A binder for the SPOR domain-containing protein from Propionibacteriaceae faced a mixed chemical problem. The site presented aromatic and aliphatic side chains on strands and loops, interspersed with charged and polar groups. Covering nonpolar surface is generally favorable, but any polar group buried along with it loses water and needs a new partner.

Target sequence: MTVDLFFVQSNSAASALDQLRAELGLHTRIVAERTTTMEIFPVHVSTVELEPGAADLVTNWFTNRGIHWFAR

Starting minibinder, 79 residues: SKAEEKLQRKQIKALKKAFKKIKENEKKESKEEVGRNLLILLNLIDYMAGVVKDNKEFSKQLKELKKKVEKFAKEFAAQ

Predicted complex (target, then binder):
Amino acid sequence: MTVDLFFVQSNSAASALDQLRAELGLHTRIVAERTTTMEIFPVHVSTVELEPGAADLVTNWFTNRGIHWFAR
Amino acid sequence: SKAEEKLQRKQIKALKKAFKKIKENEKKESKEEVGRNLLILLNLIDYMAGVVKDNKEFSKQLKELKKKVEKFAKEFAAQ
């Protein structure tokens, strides 16, 4: 499963995914990164491939931490 | 400072404009793209709420905007 993650300041997907690995022992892969803009705000978008069979666990972890995710 | 308040006022106006544009383009964009833009907007509102936490008027405006965005997002997801 592949999801988009959205970061609106200096934060990055790498930091959040390092925490995910430390807490759940699950591996993910950043497959793409880009910057877009909403009005005057830069937005960092990371596309992340989730470990097979772990999608519900990982997306629940994102939600519980206030990390907005969107299924490809 | 006066410069910070001027920037924050401009930023809050930009968030309101972003919401207006999302609503105006709802029928023109895919459900996936609309959903993505709503999530980005909620992230920015939360970011700005932290930035303006000591300004009661700005915090009130962001809280009201967030409620409107969440209501719209719930109705949109139910379609």
């Amino acid at each position: 499963m592949t999801v988009d993650l959205f970061f609106v300041q200096s934060n990055s997907a790498a930091s959040a995914l390092d925490q995910l690995r430390a807490e759940l022992g699950l591996h993910t892969r950043i497959v793409a990164e880009r910057t877009t803009t909403m009005e005057i705000f830069p937005v960092h978008v990371s596309t992340v491939e989730l470990e097979p069979g772990a999608a519900d666990l990982v997306t629940n972890w994102f939600t519980n931490r206030g990390i907005h995710w969107f299924a490809r | 400072s006066k410069a910070e308040e001027k920037l924050q006022r401009k930023q809050i106006k930009a968030l309101k404009k972003a919401f207006k544009k999302i609503k105006e383009n709802e029928k023109k964009e895919s459900k996936e793209e609309v959903g993505r833009n709503l999530l980005i907007l909620l992230n920015l509102i939360d970011y700005m709420a932290g930035v303006v936490k000591d300004n009661k008027e700005f915090s009130k405006q962001l809280k009201e905007l967030k409620k409107k965005v969440e209501k719209f997002a719930k109705e949109f997801a139910a379609q």

All structures were computed, and every verdict on binding was a prediction drawn from a modeled interface, not a measurement.

Initially, the binder's first helix lay against target residues Met38 to Phe41. Its second helix also touched that stretch and extended across the target's Phe6, Val8, His68 and Phe70. Each mutation was made in the best binder so far, called the baseline.

## Trial 1: Glu32Lys

Glu32, in the binder's second helix, rested against target Phe70. Reversing its charge left predicted binding about the same, and the mutation was not kept. Lysine preserved the contact and added a hydrogen bond to the backbone of target Arg72, perhaps worth little in competition with water.

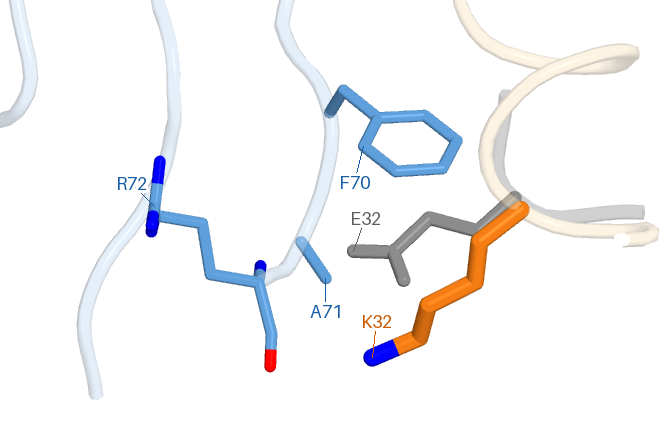
Glu32Lys near target Phe70, Ala71 and Arg72, with the old side chain gray, the new one orange and target residues blue. Here and below, any dashes link polar atoms that lie close in one sampled model; some don't hold up in repeat predictions, and the text doesn't count them.

## Trial 2: Gln11Met

In the first helix, binder Gln11 touched the target's loop residues Ile40 and Phe41. The methionine variant underperformed the baseline in silico and was dropped. It could not be placed reliably on the target, so no contacts were available to explain the loss.

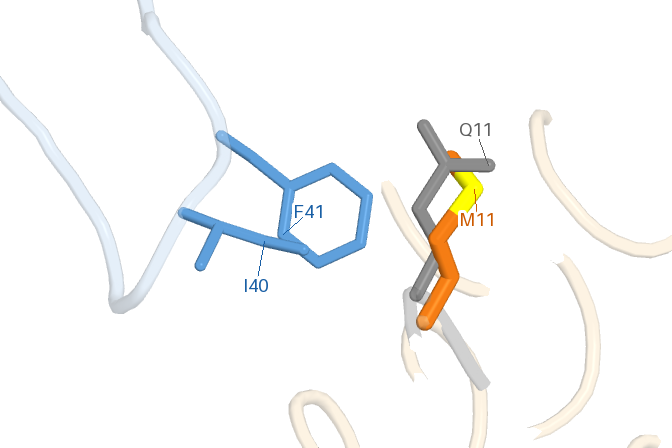
Gln11Met beside target Ile40 and Phe41.

## Trial 3: Ala14Trp

One turn along, binder Ala14 met target Glu39 and Ile40. With tryptophan there, the design was predicted to bind far worse and was discarded. No dependable binding geometry emerged, although an indole may simply have been too large for a space that had held a methyl group.

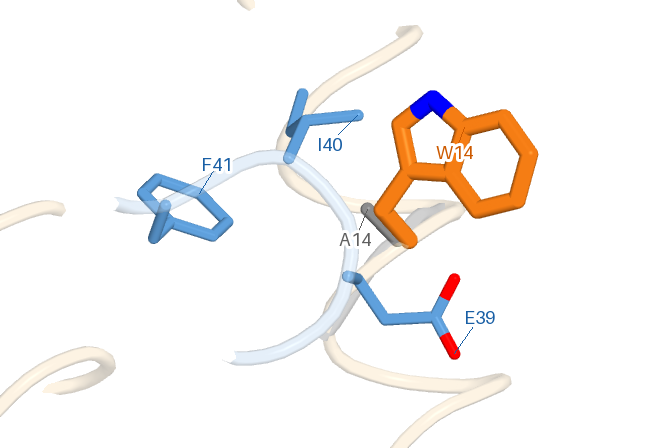
Ala14Trp laid onto the earlier design's pose, with target Glu39, Ile40 and Phe41.

## Trial 4: Arg36Tyr

Arg36, in the binder's second helix, formed a salt bridge with target Asp4 and lay on Phe6 and Phe70, but it also sat near the target's positively charged Arg34. The tyrosine variant outperformed the starting design in silico and became the baseline.

Tyrosine kept both aromatic contacts, packed against Asp4 and hydrogen bonded to both Asp4 and Arg34. Elsewhere, binder Asn43 gained packing against target Phe6, and binder Asp46 a hydrogen bond to target His68. A neutral hydroxyl can donate and accept hydrogen bonds, so it probably suited the neighboring opposite charges better than a cation that attracted one and repelled the other.

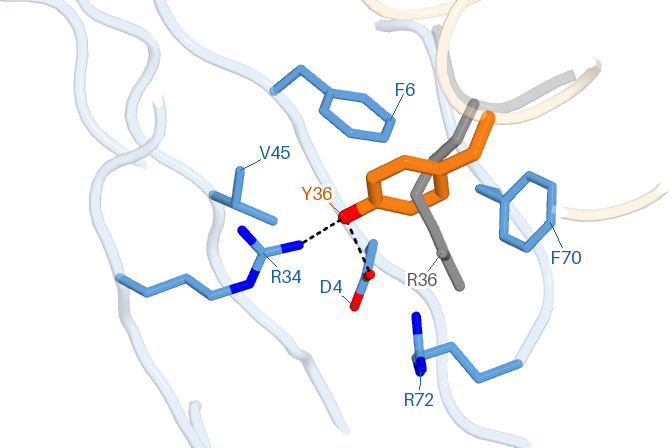
Arg36Tyr among target Asp4, Phe6, Arg34, Val45, Phe70 and Arg72.

## Trial 5: Leu44Trp

From the second helix, binder Leu44 reached a nonpolar cluster of target Val8, Met38, Phe41 and Val43. Tryptophan made predicted binding far worse, so leucine stayed. The indole touched Val8, Phe41 and Pro42 and hydrogen bonded to the Pro42 backbone, but lost Met38 and Val43. Binder Asn37 also left target Met38, and binder Tyr47 lost a hydrogen bond to target Gln9, suggesting that the bulky ring disturbed the surrounding fit.

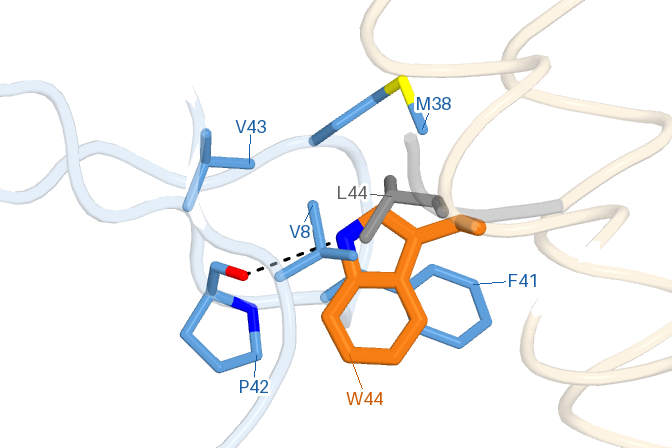
Leu44Trp with target Val8, Met38, Phe41, Pro42 and Val43.

## Trial 6: Asn43Ala

The adjacent binder residue, Asn43, lay against target Phe6 and His68. Trimmed to alanine, it gave a design predicted to bind far better, which became the baseline. The methyl group only grazed target Phe6, Val8 and His68, so added contact did not explain the gain. Possibly the amide had paid a price for shedding water without sufficient hydrogen bonding in return.

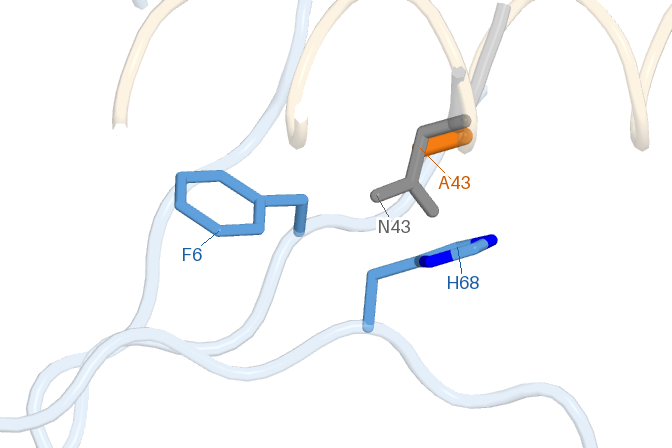
Asn43Ala beside target Phe6 and His68.

## Trial 7: Leu44Glu

Binder Leu44 still contacted target Val8, Met38, Phe41 and Val43. The glutamate variant underperformed by a wide margin in silico and was rejected. It lost Val8 while forming hydrogen bonds to the backbone of target Ile40 and Phe41, and several first-helix contacts shifted. Those bonds probably could not repay the cost of putting a carboxylate among nonpolar side chains.

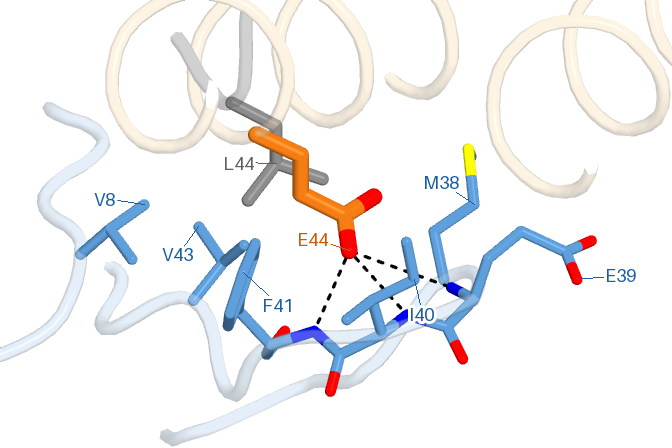
Leu44Glu with target Val8, Met38, Glu39, Ile40, Phe41 and Val43.

## Trial 8: Lys21Asn

Lys21, in the binder's first helix, made a salt bridge with target Glu39. Asparagine performed comparably in silico, and the baseline stood. The amide hydrogen bonded to Glu39 while binder Lys17 took over the salt bridge, which may have compensated.

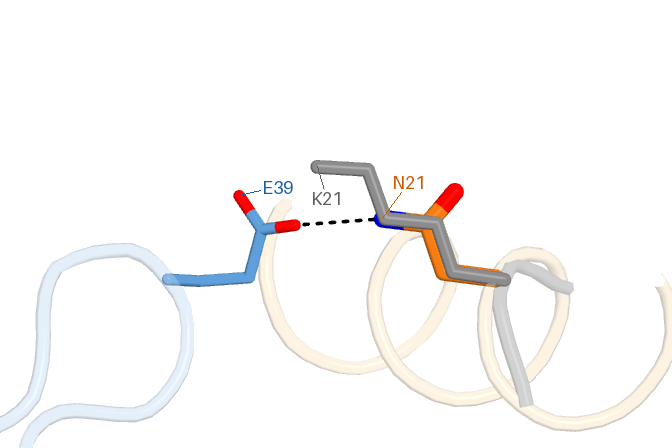
Lys21Asn next to target Glu39.

## Trial 9: Leu44Phe

This mutation put an aromatic ring where binder Leu44 met target Val8, Met38, Phe41 and Val43. Predicted binding was far worse, and leucine was retained. Phenylalanine lost Met38 while keeping the other partners, and binder Leu42 parted from target His68. Hydrophobicity alone seemed insufficient, as a flat ring probably fitted less well than a branched chain.

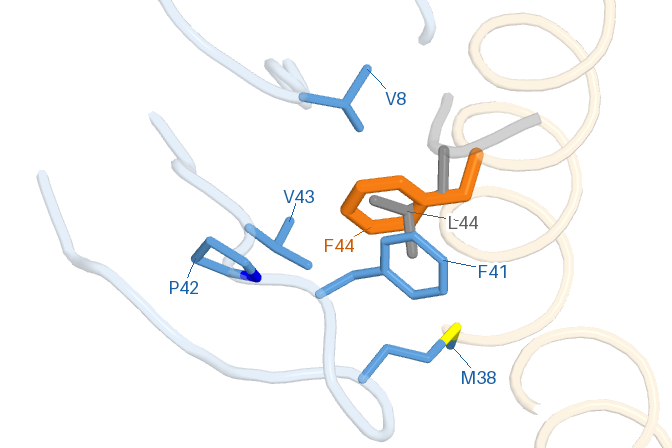
Leu44Phe among target Val8, Met38, Phe41, Pro42 and Val43.

## Trial 10: Tyr36Asp

Binder Tyr36 linked target Asp4 and Arg34 and covered Phe6 and Phe70. Its replacement by aspartate greatly underperformed in silico and was not adopted. The short side chain merely brushed Arg34, and losses elsewhere included binder Glu32's contact with target Phe70. Removing the ring and its hydrogen bonds was the likely cause, perhaps compounded by repulsion from Asp4.

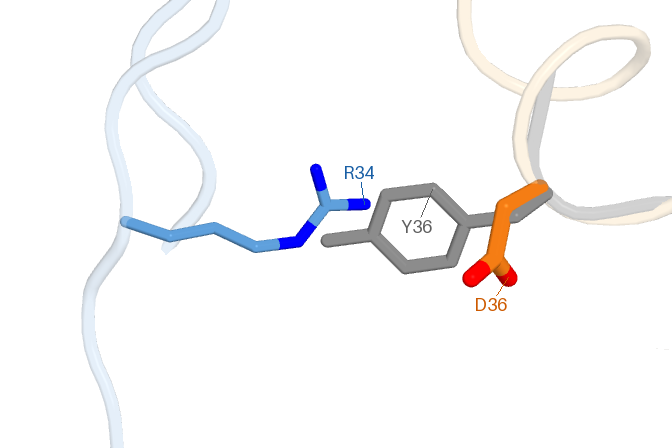
Tyr36Asp near target Arg34, with the old binder laid onto the new pose.

## Trial 11: Val34Thr

Although it belonged to the second helix, binder Val34 had no persistent contact with the target. The prediction hardly moved with threonine, so valine remained. The similarly shaped replacement also stayed clear of the interface, which probably explained the indifference.

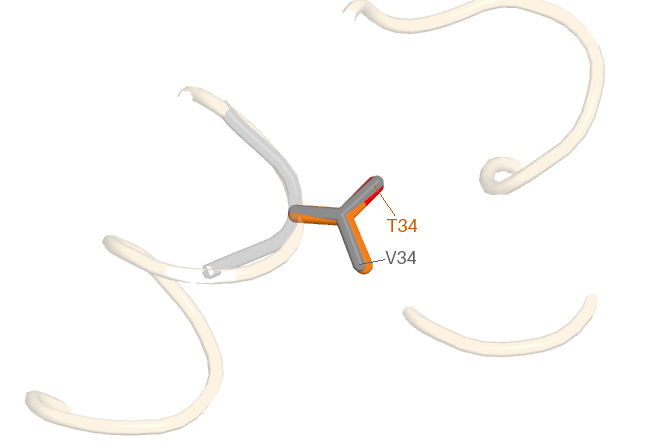
Val34Thr, with no target residue close enough to be drawn.

## Trial 12: Leu44Ala

Here binder Leu44, in contact with target Val8, Met38, Phe41 and Val43, was cut back to a methyl group. The variant was predicted to bind worse and was set aside. Alanine scarcely reached Val8 and Phe41 and presumably left the cluster underfilled, even though binder Tyr47 gained contact with target Phe41.

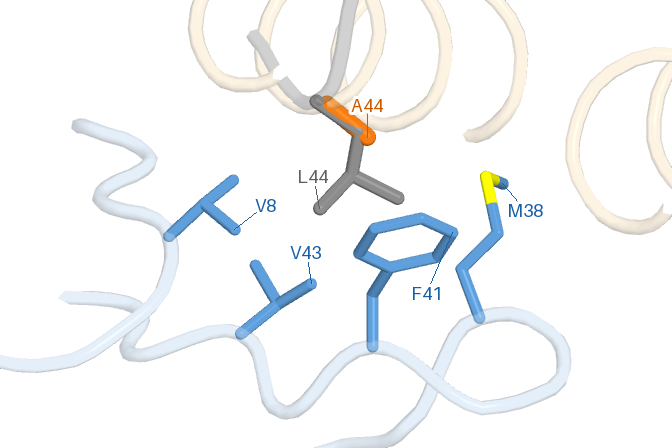
Leu44Ala facing target Val8, Met38, Phe41 and Val43.

## Trial 13: Ser59Ala

Ser59 sat in the binder's third helix without a regular partner on the target. Alanine roughly matched the baseline in silico and was not carried forward. It found no partner either, consistent with a position outside the interface.

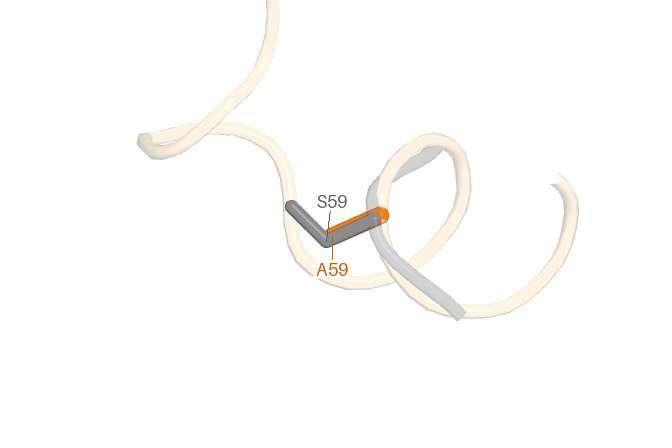
Ser59Ala, with no target residue near enough to show.

## Trial 14: Leu39Val

Binder Leu39, in the second helix, leaned on target Phe6 and Phe70. The valine variant was predicted to bind better and became the baseline. Valine kept Phe6 but exchanged Phe70 for His68. Binder Ala43 and Asp46 also gained packing against that histidine, while binder Leu42 lost it. The shorter side chain may have let the helix settle more favorably there.

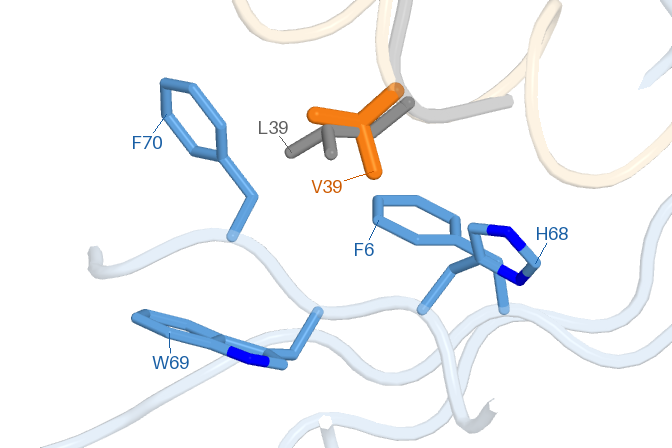
Leu39Val with target Phe6, His68, Trp69 and Phe70.

## Trial 15: Ala43Thr

Binder Ala43 now rested on target His68. Threonine brought no clear change in predicted binding, and alanine stayed. The larger residue added contact with target Phe6, but binder Asp46 lost its packing against His68, so the effects may have canceled.

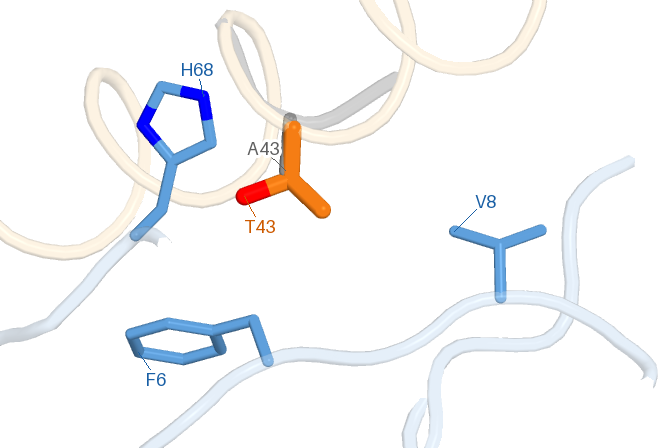
Ala43Thr near target Phe6, Val8 and His68.

## Trial 16: Ala43Leu

Leucine next replaced binder Ala43 beside target His68. The two designs were about level in silico, leaving the baseline unchanged. Leucine reached target Phe6, Phe7, Val8 and His68, but binder Leu44 lost Val8, possibly offsetting the gain. This tolerance of bulk suggested that asparagine's earlier drawback had been its amide rather than its size.

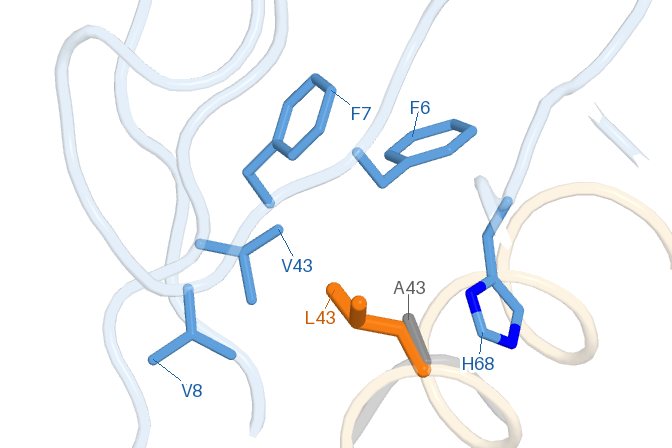
Ala43Leu among target Phe6, Phe7, Val8, Val43 and His68.

## Trial 17: Asp46Asn

Asp46, in the binder's second helix, touched and hydrogen bonded to target His68. The asparagine variant was predicted to bind about equally well and was not kept. Both interactions survived, suggesting that they did not require a negative charge.

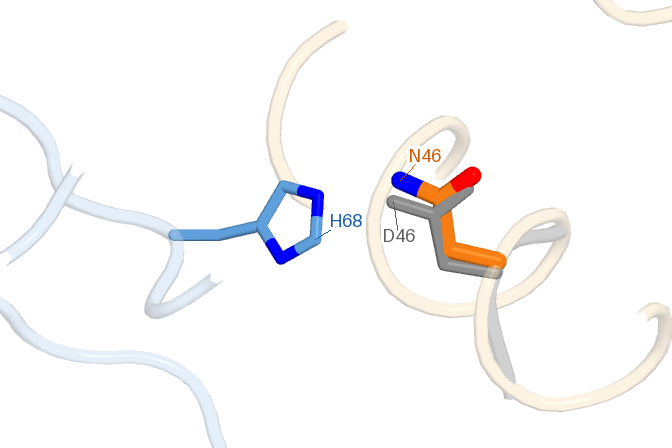
Asp46Asn beside target His68.

## What the predictions favored

The best design carried Arg36Tyr/Leu39Val/Asn43Ala. It far outperformed the starting binder in silico, and its interface was modeled with confidence.

Final sequence: SKAEEKLQRKQIKALKKAFKKIKENEKKESKEEVGYNLVILLALIDYMAGVVKDNKEFSKQLKELKKKVEKFAKEFAAQ

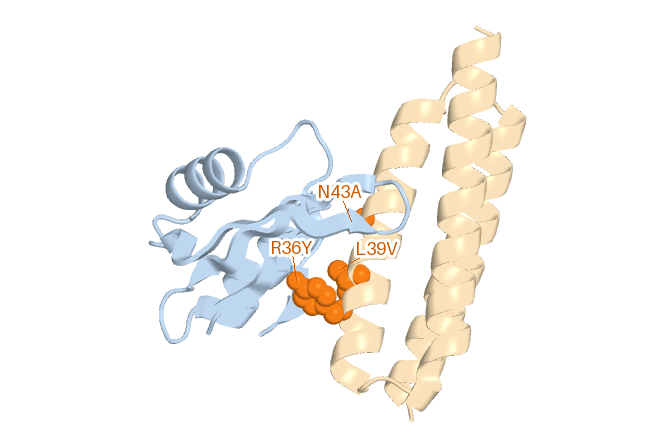
The final complex, with the target pale blue, the binder pale orange and side chains that differ from the start as orange spheres.

The binder's second helix carried most of the interface. At position 36, the predictions favored tyrosine, whose ring covered target Phe6 and Phe70 while its hydroxyl linked Asp4 and Arg34. At binder position 44 they favored leucine against target Val8, Met38, Phe41 and Val43. Near target Phe6 and His68, compact valine was preferred at binder position 39, and alanine, threonine or leucine served at 43. Either aspartate or asparagine at 46 supplied a hydrogen bond to that histidine. Binder Ile40, Leu41, Tyr47 and Met48 added packing but were never varied.

The first helix covered the target's Glu39 to Phe41 loop, where the predictions favored keeping binder Gln11 and the small Ala14, with lysine or asparagine at 21. The binder choices they disfavored were methionine at 11, tryptophan at 14, the charged arginine or aspartate at 36, asparagine at 43, and an aromatic, acidic or very small side chain at 44.